Mutating a minibinder against protein-L-isoaspartate O-methyltransferase

The target is a bacterial protein-L-isoaspartate O-methyltransferase.

Target sequence: MEETARLLREIEEEFRATAGYTGRRRLSPAVREALAAVPREEFVPLELAEDAYGNVPLPIGHGQTISQPYIVALMTDLLDPEPAQRVLEVGTGCGYQAAVLAELVAEVYTVEVVRDLGEASDARLRRLGYDNVAVRIGDGGEGWPEAAPFDGILVTAAADAVPEALVAQLAPGGRMVIPVDGPQAGQDLLLVTKEEEGEVVSEPVLPVAFVPLVRPRVRTG

Starting binder sequence: SIKEKLLKIFDFFKKHSNGAQIFLYLKLHEFYQEFKKKGGVSEEEFKDFLKDLAKDANKYKKHNKEFVKKLFKLLKELAGDDDDFDLDDDFDDD

Computed backbone of the complex, before any changes:
């Protein structure tokens, strides 16, 4: 309770501090409430439970990360989530981002390439009562065509370019938030918007440092 | 060179992205933008940056111990034999 309130105040301060990059001075009330409702300590390894409400990323095994709470808040806010939306997450990880989305939208579809992580996260999300989240083991760069289109797409690992499959699965009027390798040494968090007529617009929002998006070996030829 | 040292810090954040706190990364990013804009920085400016980065990283050492520990090791290395570059690198080794 007190740790949550402190963390939310830190996130709100950070929204103000980064508004020059992001254009988002205030954390939306709906996202704030979602962050308050999700027990972040349930999504970290037991040995890191004391660190769960630190405003830092934490390792979760397999070279993966539970993102810094500020980053979770920002990426969620950038989607402009609405209760009726259907959202794809690429990179389930421990399931924390999916749980936050589950508080805000009708359906969350999430893809994890690492089987052990995906299965553990699926079990955790069900145990915690997030029944509107579906988990698939697979190549997140291919999205989830059977459930497409999505009103929002959130990618929690850095891609070398915006995957064409994800753009195709984004609904008209939809938004995608994705870290992408830049021409320099860093990455940019991009906001990708598909206009109602189908035109796609990308804009960089924030310099970031995410783990790489793991793509399973593609077919030869 | 100072550019090579800055690129080593970028490489550190890339290799340790699973622990990278965004505001530490933004501090590096902003300093590098100024470095490029000015066509370089002085040794004093670079050392001041290292001190500022370390000072900010201290805020996270309680909850992000391993990342901060590794970062401090790198910053000490890049600062060389600067007697004024003192870090609180006493971490519990439990």
């Amino acid at each position: 309770m007190e740790e949550t309130a402190r963390l939310l105040r830190e996130i709100e301060e950070e929204f103000r501090a980064t508004a020059g990059y992001t254009g988002r001075r205030r954390l939306s009330p709906a996202v704030r409430e979602a962050l308050a409702a999700v027990p972040r300590e349930e999504f970290v390894p037991l040995e890191l439970a004391e660190d769960a409400y630190g405003n830092v990323p934490l390792p979760i095994g397999h070279g993966q990360t539970i993102s810094q709470p500020y980053i979770v808040a920002l990426m969620t806010d950038l989607l402009d989530p609405e209760p009726a939306q259907r959202v794809l997450e690429v990179g389930t990880g421990c399931g924390y981002q999916a749980a936050v989305l589950a508080e805000l939208v009708a359906e969350v579809y999430t893809v994890e390439v690492v089987r052990d992580l995906g299965e553990a996260s699926d079990a955790r999300l069900r145990r915690l009562g997030y029944d509107n989240v579906a988990v698939r083991i697979g190549d997140g760069g291919e999205g989830w065509p059977e459930a497409a289109p999505f009103d929002g797409i959130l990618v929690t690992a850095a891609a070398d370019a915006v995957p064409e499959a994800l753009v195709a699965q984004l609904a008209p009027g939809g938004r995608m938030v994705i870290p992408v390798d830049g021409p320099q040494a860093g990455q940019d968090l991009l906001l990708v918007t598909k206009e109602e007529e189908g035109e796609v617009v990308s804009e960089p929002v924030l310099p970031v440092a995410f783990v790489p998006l793991v793509r399973p070996r593609v077919r030869t030829g | 060179s100072i550019k090579e040292k800055l690129l080593k810090i970028f490489d550190f954040f890339k290799k340790h992205s699973n622990g990278a706190q965004i505001f530490l990364y933004l501090k590096l990013h902003e300093f590098y933008q100024e470095f490029k804009k000015k066509g370089g920085v002085s040794e004093e400016e670079f050392k001041d940056f290292l001190k500022d980065l370390a000072k900010d990283a201290n805020k996270y050492k309680k909850h992000n111990k391993e990342f901060v520990k590794k970062l401090f090791k790198l910053l000490k290395e890049l600062a060389g034999d600067d007697d004024d570059f003192d870090l609180d690198d006493d971490f519990d080794d439990d």

Every structure and outcome described here is computed, and none comes from measurement.

The first trial evaluates H to I at position 29 with H to N at position 63, and the result is a looser predicted binder than the starting design, which remains the incumbent. I29 still rests against target P207, but N63 gives up the histidine's hydrogen bond to target D51 and its packing there, the likelier source of the loss.

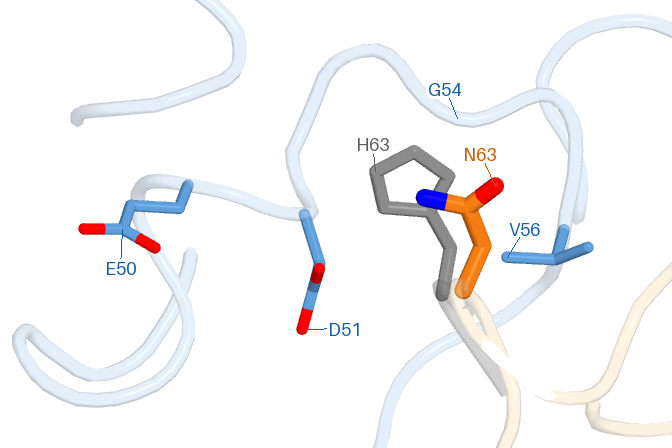
H to N at position 63 near target D51, G54 and V56, with the old side chain gray, the new one orange and target residues blue. Each close-up shows one of several predicted models, with close polar atoms joined by dashes; some don't hold up in repeat predictions, and the text doesn't count them.

With K to E at position 3 and F to L at position 23, the binder is predicted to far outperform the incumbent. Position 3 has no lasting target contact in either form. In the second helix, F23 lies against target E14 and T18, whereas L23 touches only E14. The smaller side chain may let the binder seat better, as binder N18 now reaches target F210 and binder Y32 reaches target A185. Neither mutation is tested alone, and both are carried forward.

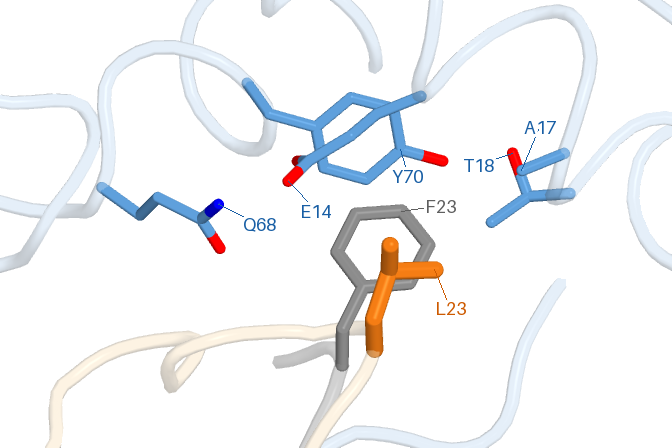
F to L at position 23, beside target E14, T18 and Y70.

Mutating I to K at position 22 and Y to I at position 25 makes predicted binding much weaker. In the incumbent, I22 nestles among target Y70, I71 and L206, while Y25 covers target P207 to A209 and hydrogen-bonds to the V208 backbone. The variant cannot be placed reliably, plausibly because it puts a charge in a hydrophobic patch and removes the tyrosine's ring and hydroxyl.

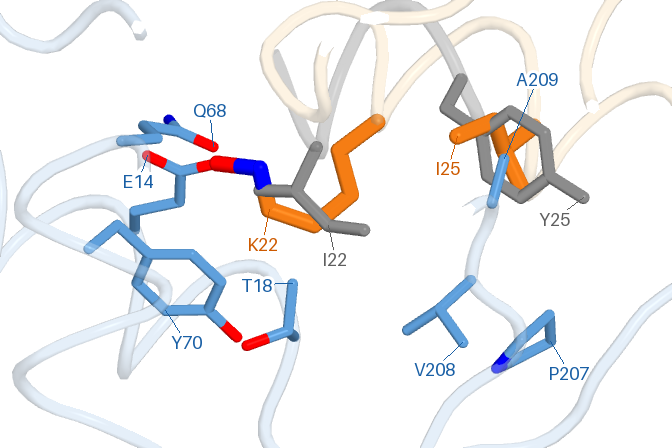
I to K at position 22 and Y to I at position 25, with target Y70 and P207 to A209.

With F to M at position 10 and I to L at position 22, predicted affinity stays about level, so the incumbent stands. L22 preserves the isoleucine's packing and its backbone hydrogen bond to target Q68, suggesting that either aliphatic shape fits. M10 keeps target A185 but loses G186.

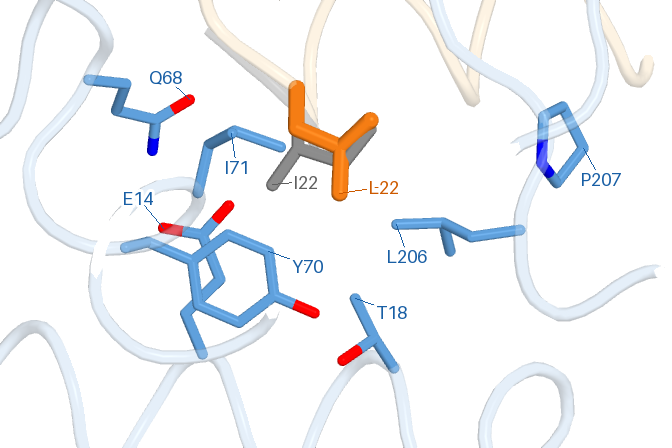
I to L at position 22, among target Q68, Y70, I71 and L206.

Changing I to F at position 22 and Y to L at position 32 is expected to render the binder far less potent at binding. No dependable pose emerges. Phenylalanine may be too bulky for the isoleucine's site, although replacing Y32, which leans on target A185, could also matter.

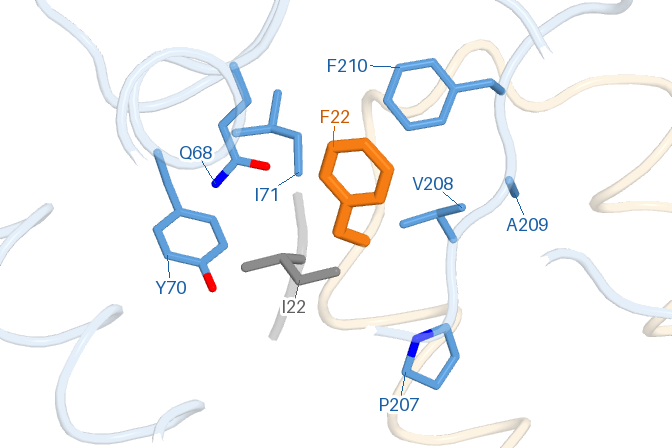
I to F at position 22, near target Q68, Y70 and I71.

The next trial evaluates A to W at position 20 with Q to W at position 21, giving a looser predicted binder than the incumbent. Both original loop residues only graze the target. W20 gains a hydrogen bond to the target A209 backbone and W21 covers target V56 and P57, but binder F10, N18 and H63 each lose some packing. The large rings may win their contacts by displacing others.

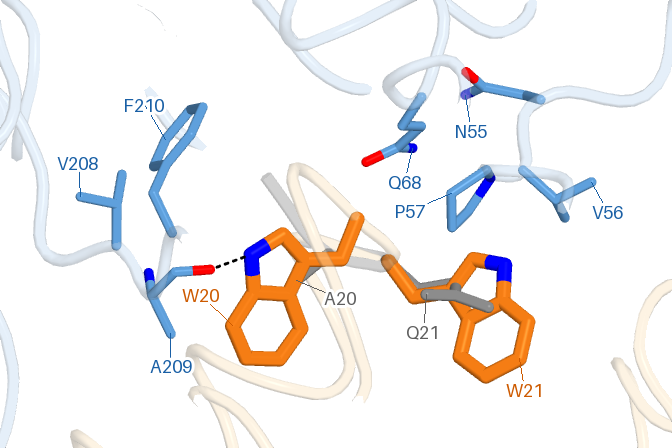
A to W at position 20 and Q to W at position 21, with target V56, P57 and A209.

Assessed with F to L at position 13 and Q to F at position 21, the binder underperforms the incumbent in prediction. L13 loses a marginal contact with target A209. F21, like tryptophan, settles on target V56 and P57, and binder F10 again leaves target G186. An aromatic ring here may cost more than it adds.

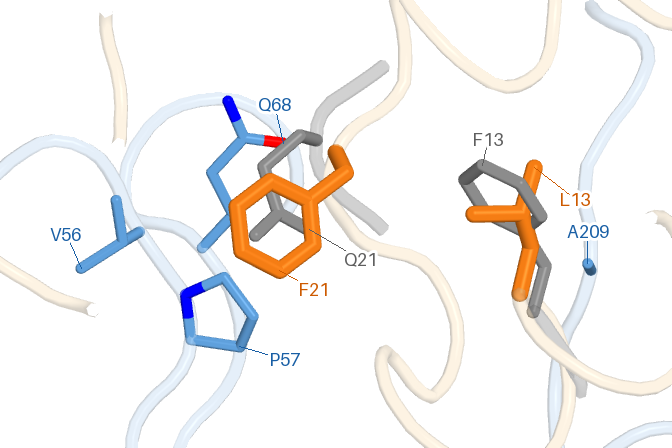
Q to F at position 21 and F to L at position 13, with target V56, P57, Q68 and A209.

Mutating S to T at position 17 and E to K at position 77 makes predicted binding stronger, and both mutations join the incumbent. At the end of the first helix, S17 only brushes the target, while threonine, with its extra methyl group, packs against target P57. Binder L7, K14 and A20 gain contacts with target A185, A209 and I71, respectively. K77 makes no stable contact, but its charge may suit this acidic target, so the credit cannot be divided.

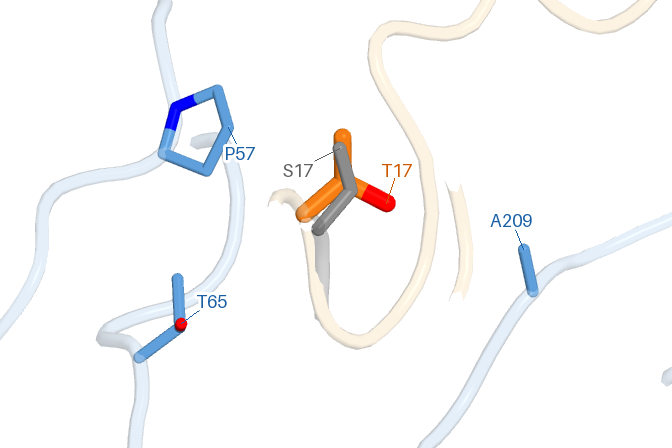
S to T at position 17, beside target P57, T65 and A209.

Given K to W at position 14 and I to H at position 22, affinity is expected to fall sharply. Both new residues touch more of the target: W14 adds target A185 and G186, and H22 hydrogen-bonds to the target P207 backbone. However, binder L7 loses target A185 and binder F10 loses target G186. Tryptophan may crowd out these neighbours, and polar histidine may be costly to bury.

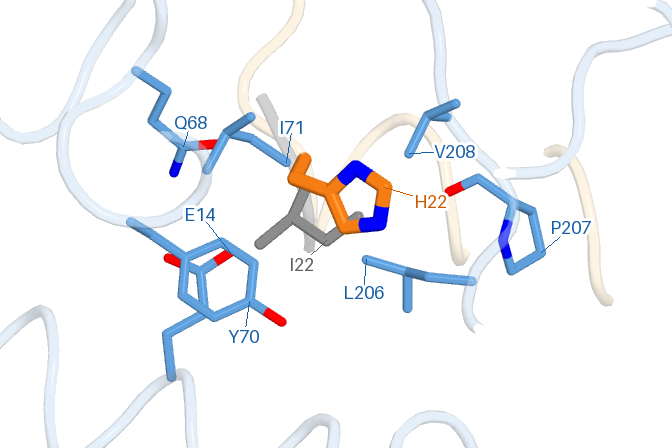
I to H at position 22, among target Y70, I71, L206 and P207.

Changing H to I at position 16 and L to Y at position 26 leaves the binder far less potent in modelled binding. H16 hardly meets the target, whereas L26 fits against target Y21 and P207. A tyrosine may overfill that space, but without a trustworthy pose this is conjecture.

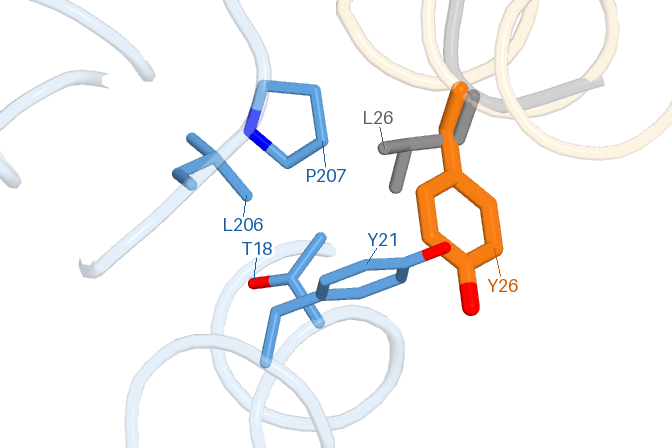
L to Y at position 26, overlaid on the earlier design's pose near target Y21 and P207.

Under evaluation next are A to I at position 20 and N to E at position 64, which yield a much looser predicted binder. I20 loses the alanine's contact with target I71. E64 stays against target V56 but drops the hydrogen bond to the target P57 backbone, consistent with an amide being able to donate such a bond where a carboxylate cannot.

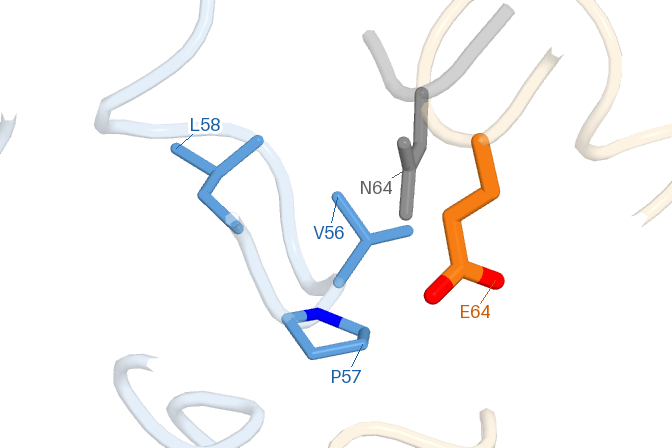
N to E at position 64, beside target V56, P57 and L58.

With E to T at position 30 and H to F at position 63, the binder is predicted to underperform the incumbent. The shorter T30 loses the hydrogen bond to target Y21. F63 retains the histidine's packing but, like asparagine earlier, makes no hydrogen bond to target D51, suggesting that shape alone is insufficient.

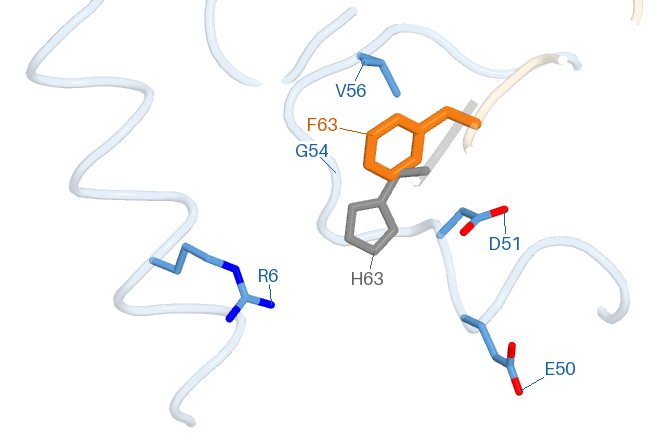
H to F at position 63, near target D51, G54 and V56.

Mutating G to L at position 19 and I to R at position 22 makes computed binding much weaker, with no convincing placement on the target. The incumbent's G19 forms a backbone-to-backbone hydrogen bond with target A209, which a side chain could disturb. Arginine, like lysine, would bring charge to the hydrophobic patch around target Y70 and L206.

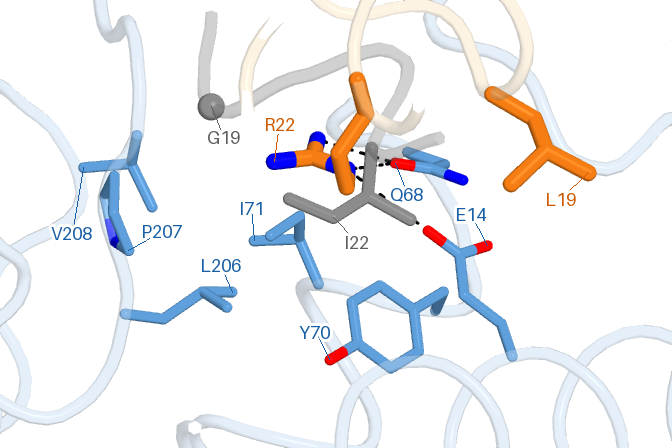
I to R at position 22 and G to L at position 19, with target Q68, Y70 and L206.

Given A to V at position 20 and L to R at position 26, predicted affinity drops steeply. The bound arrangement is uncertain. Branched valine may not fit where alanine meets target I71, and arginine is probably a poor substitute for leucine against the rings of target Y21 and P207.

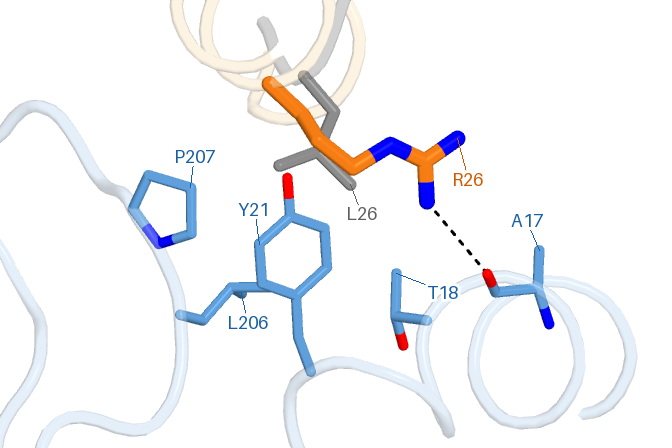
L to R at position 26, near target Y21, L206 and P207.

Changing T to V at position 17 and N to D at position 18 is expected to make the binder less potent at binding. V17 trades target P57 for A209 to V211. D18 loses the asparagine's hydrogen bond to the target V211 backbone and the bond from its own backbone to target S67. Binder G19 also lets go of target A209, so the loop's hydrogen bonds may depend on one another.

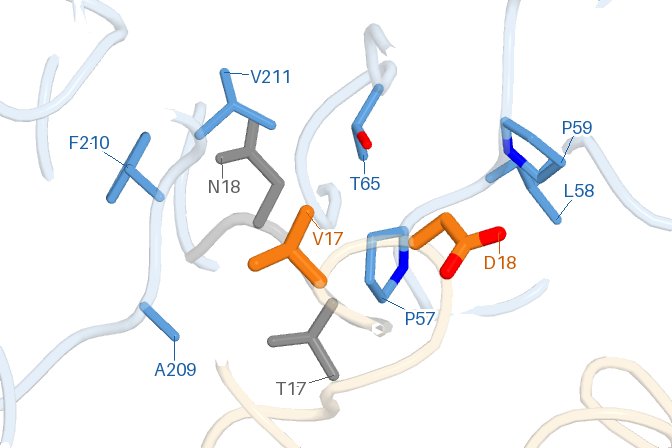
N to D at position 18 and T to V at position 17, with the old binder overlaid on the new pose near target P57, T65 and V211.

A trial of L to V at position 23 with N to S at position 64 gives a looser predicted binder than the incumbent. V23 still touches target E14 and S64 still touches target V56, but the hydrogen bond to the target P57 backbone disappears, perhaps because serine is too short. Binder A20 also loses target I71.

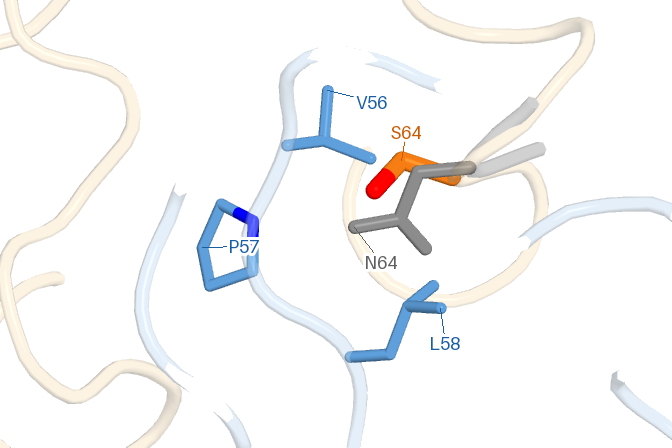
N to S at position 64, beside target V56, P57 and L58.

The best design carries K to E at position 3, S to T at position 17, F to L at position 23 and E to K at position 77. Its interface is modelled with confidence, and it is predicted to bind far better than the start.

Final sequence: SIEEKLLKIFDFFKKHTNGAQILLYLKLHEFYQEFKKKGGVSEEEFKDFLKDLAKDANKYKKHNKEFVKKLFKLLKKLAGDDDDFDLDDDFDDD

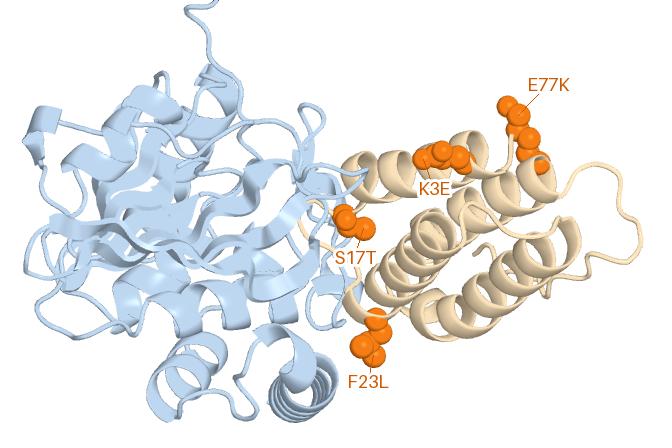
The final complex, with the target pale blue, the binder pale orange and side chains that differ from the start as orange spheres.

Because the mutations come in pairs, the preferences of single positions are inferences. The predictions favor a closely fitted hydrophobic face on the binder's second helix: isoleucine or leucine at 22 against target Y70 and L206, leucine at 23 beside target E14, tyrosine at 25 along target P207 to A209, and leucine at 26 against target Y21 and P207. Just before that helix, they favor threonine at 17 and a compact, hydrogen-bonded loop of N18, G19 and A20. They also favor keeping the hydrogen bonds from binder E30, H63 and N64 to target Y21, D51 and the P57 backbone, respectively.

The predictions disfavor positive charges or rings at 22 and 26, larger residues at 19 and 20, aromatics at 21, and replacements that break the hydrogen bonds at 18, 30, 63 or 64. On this target, added bulk that creates new contacts often appears to do so at the expense of existing ones.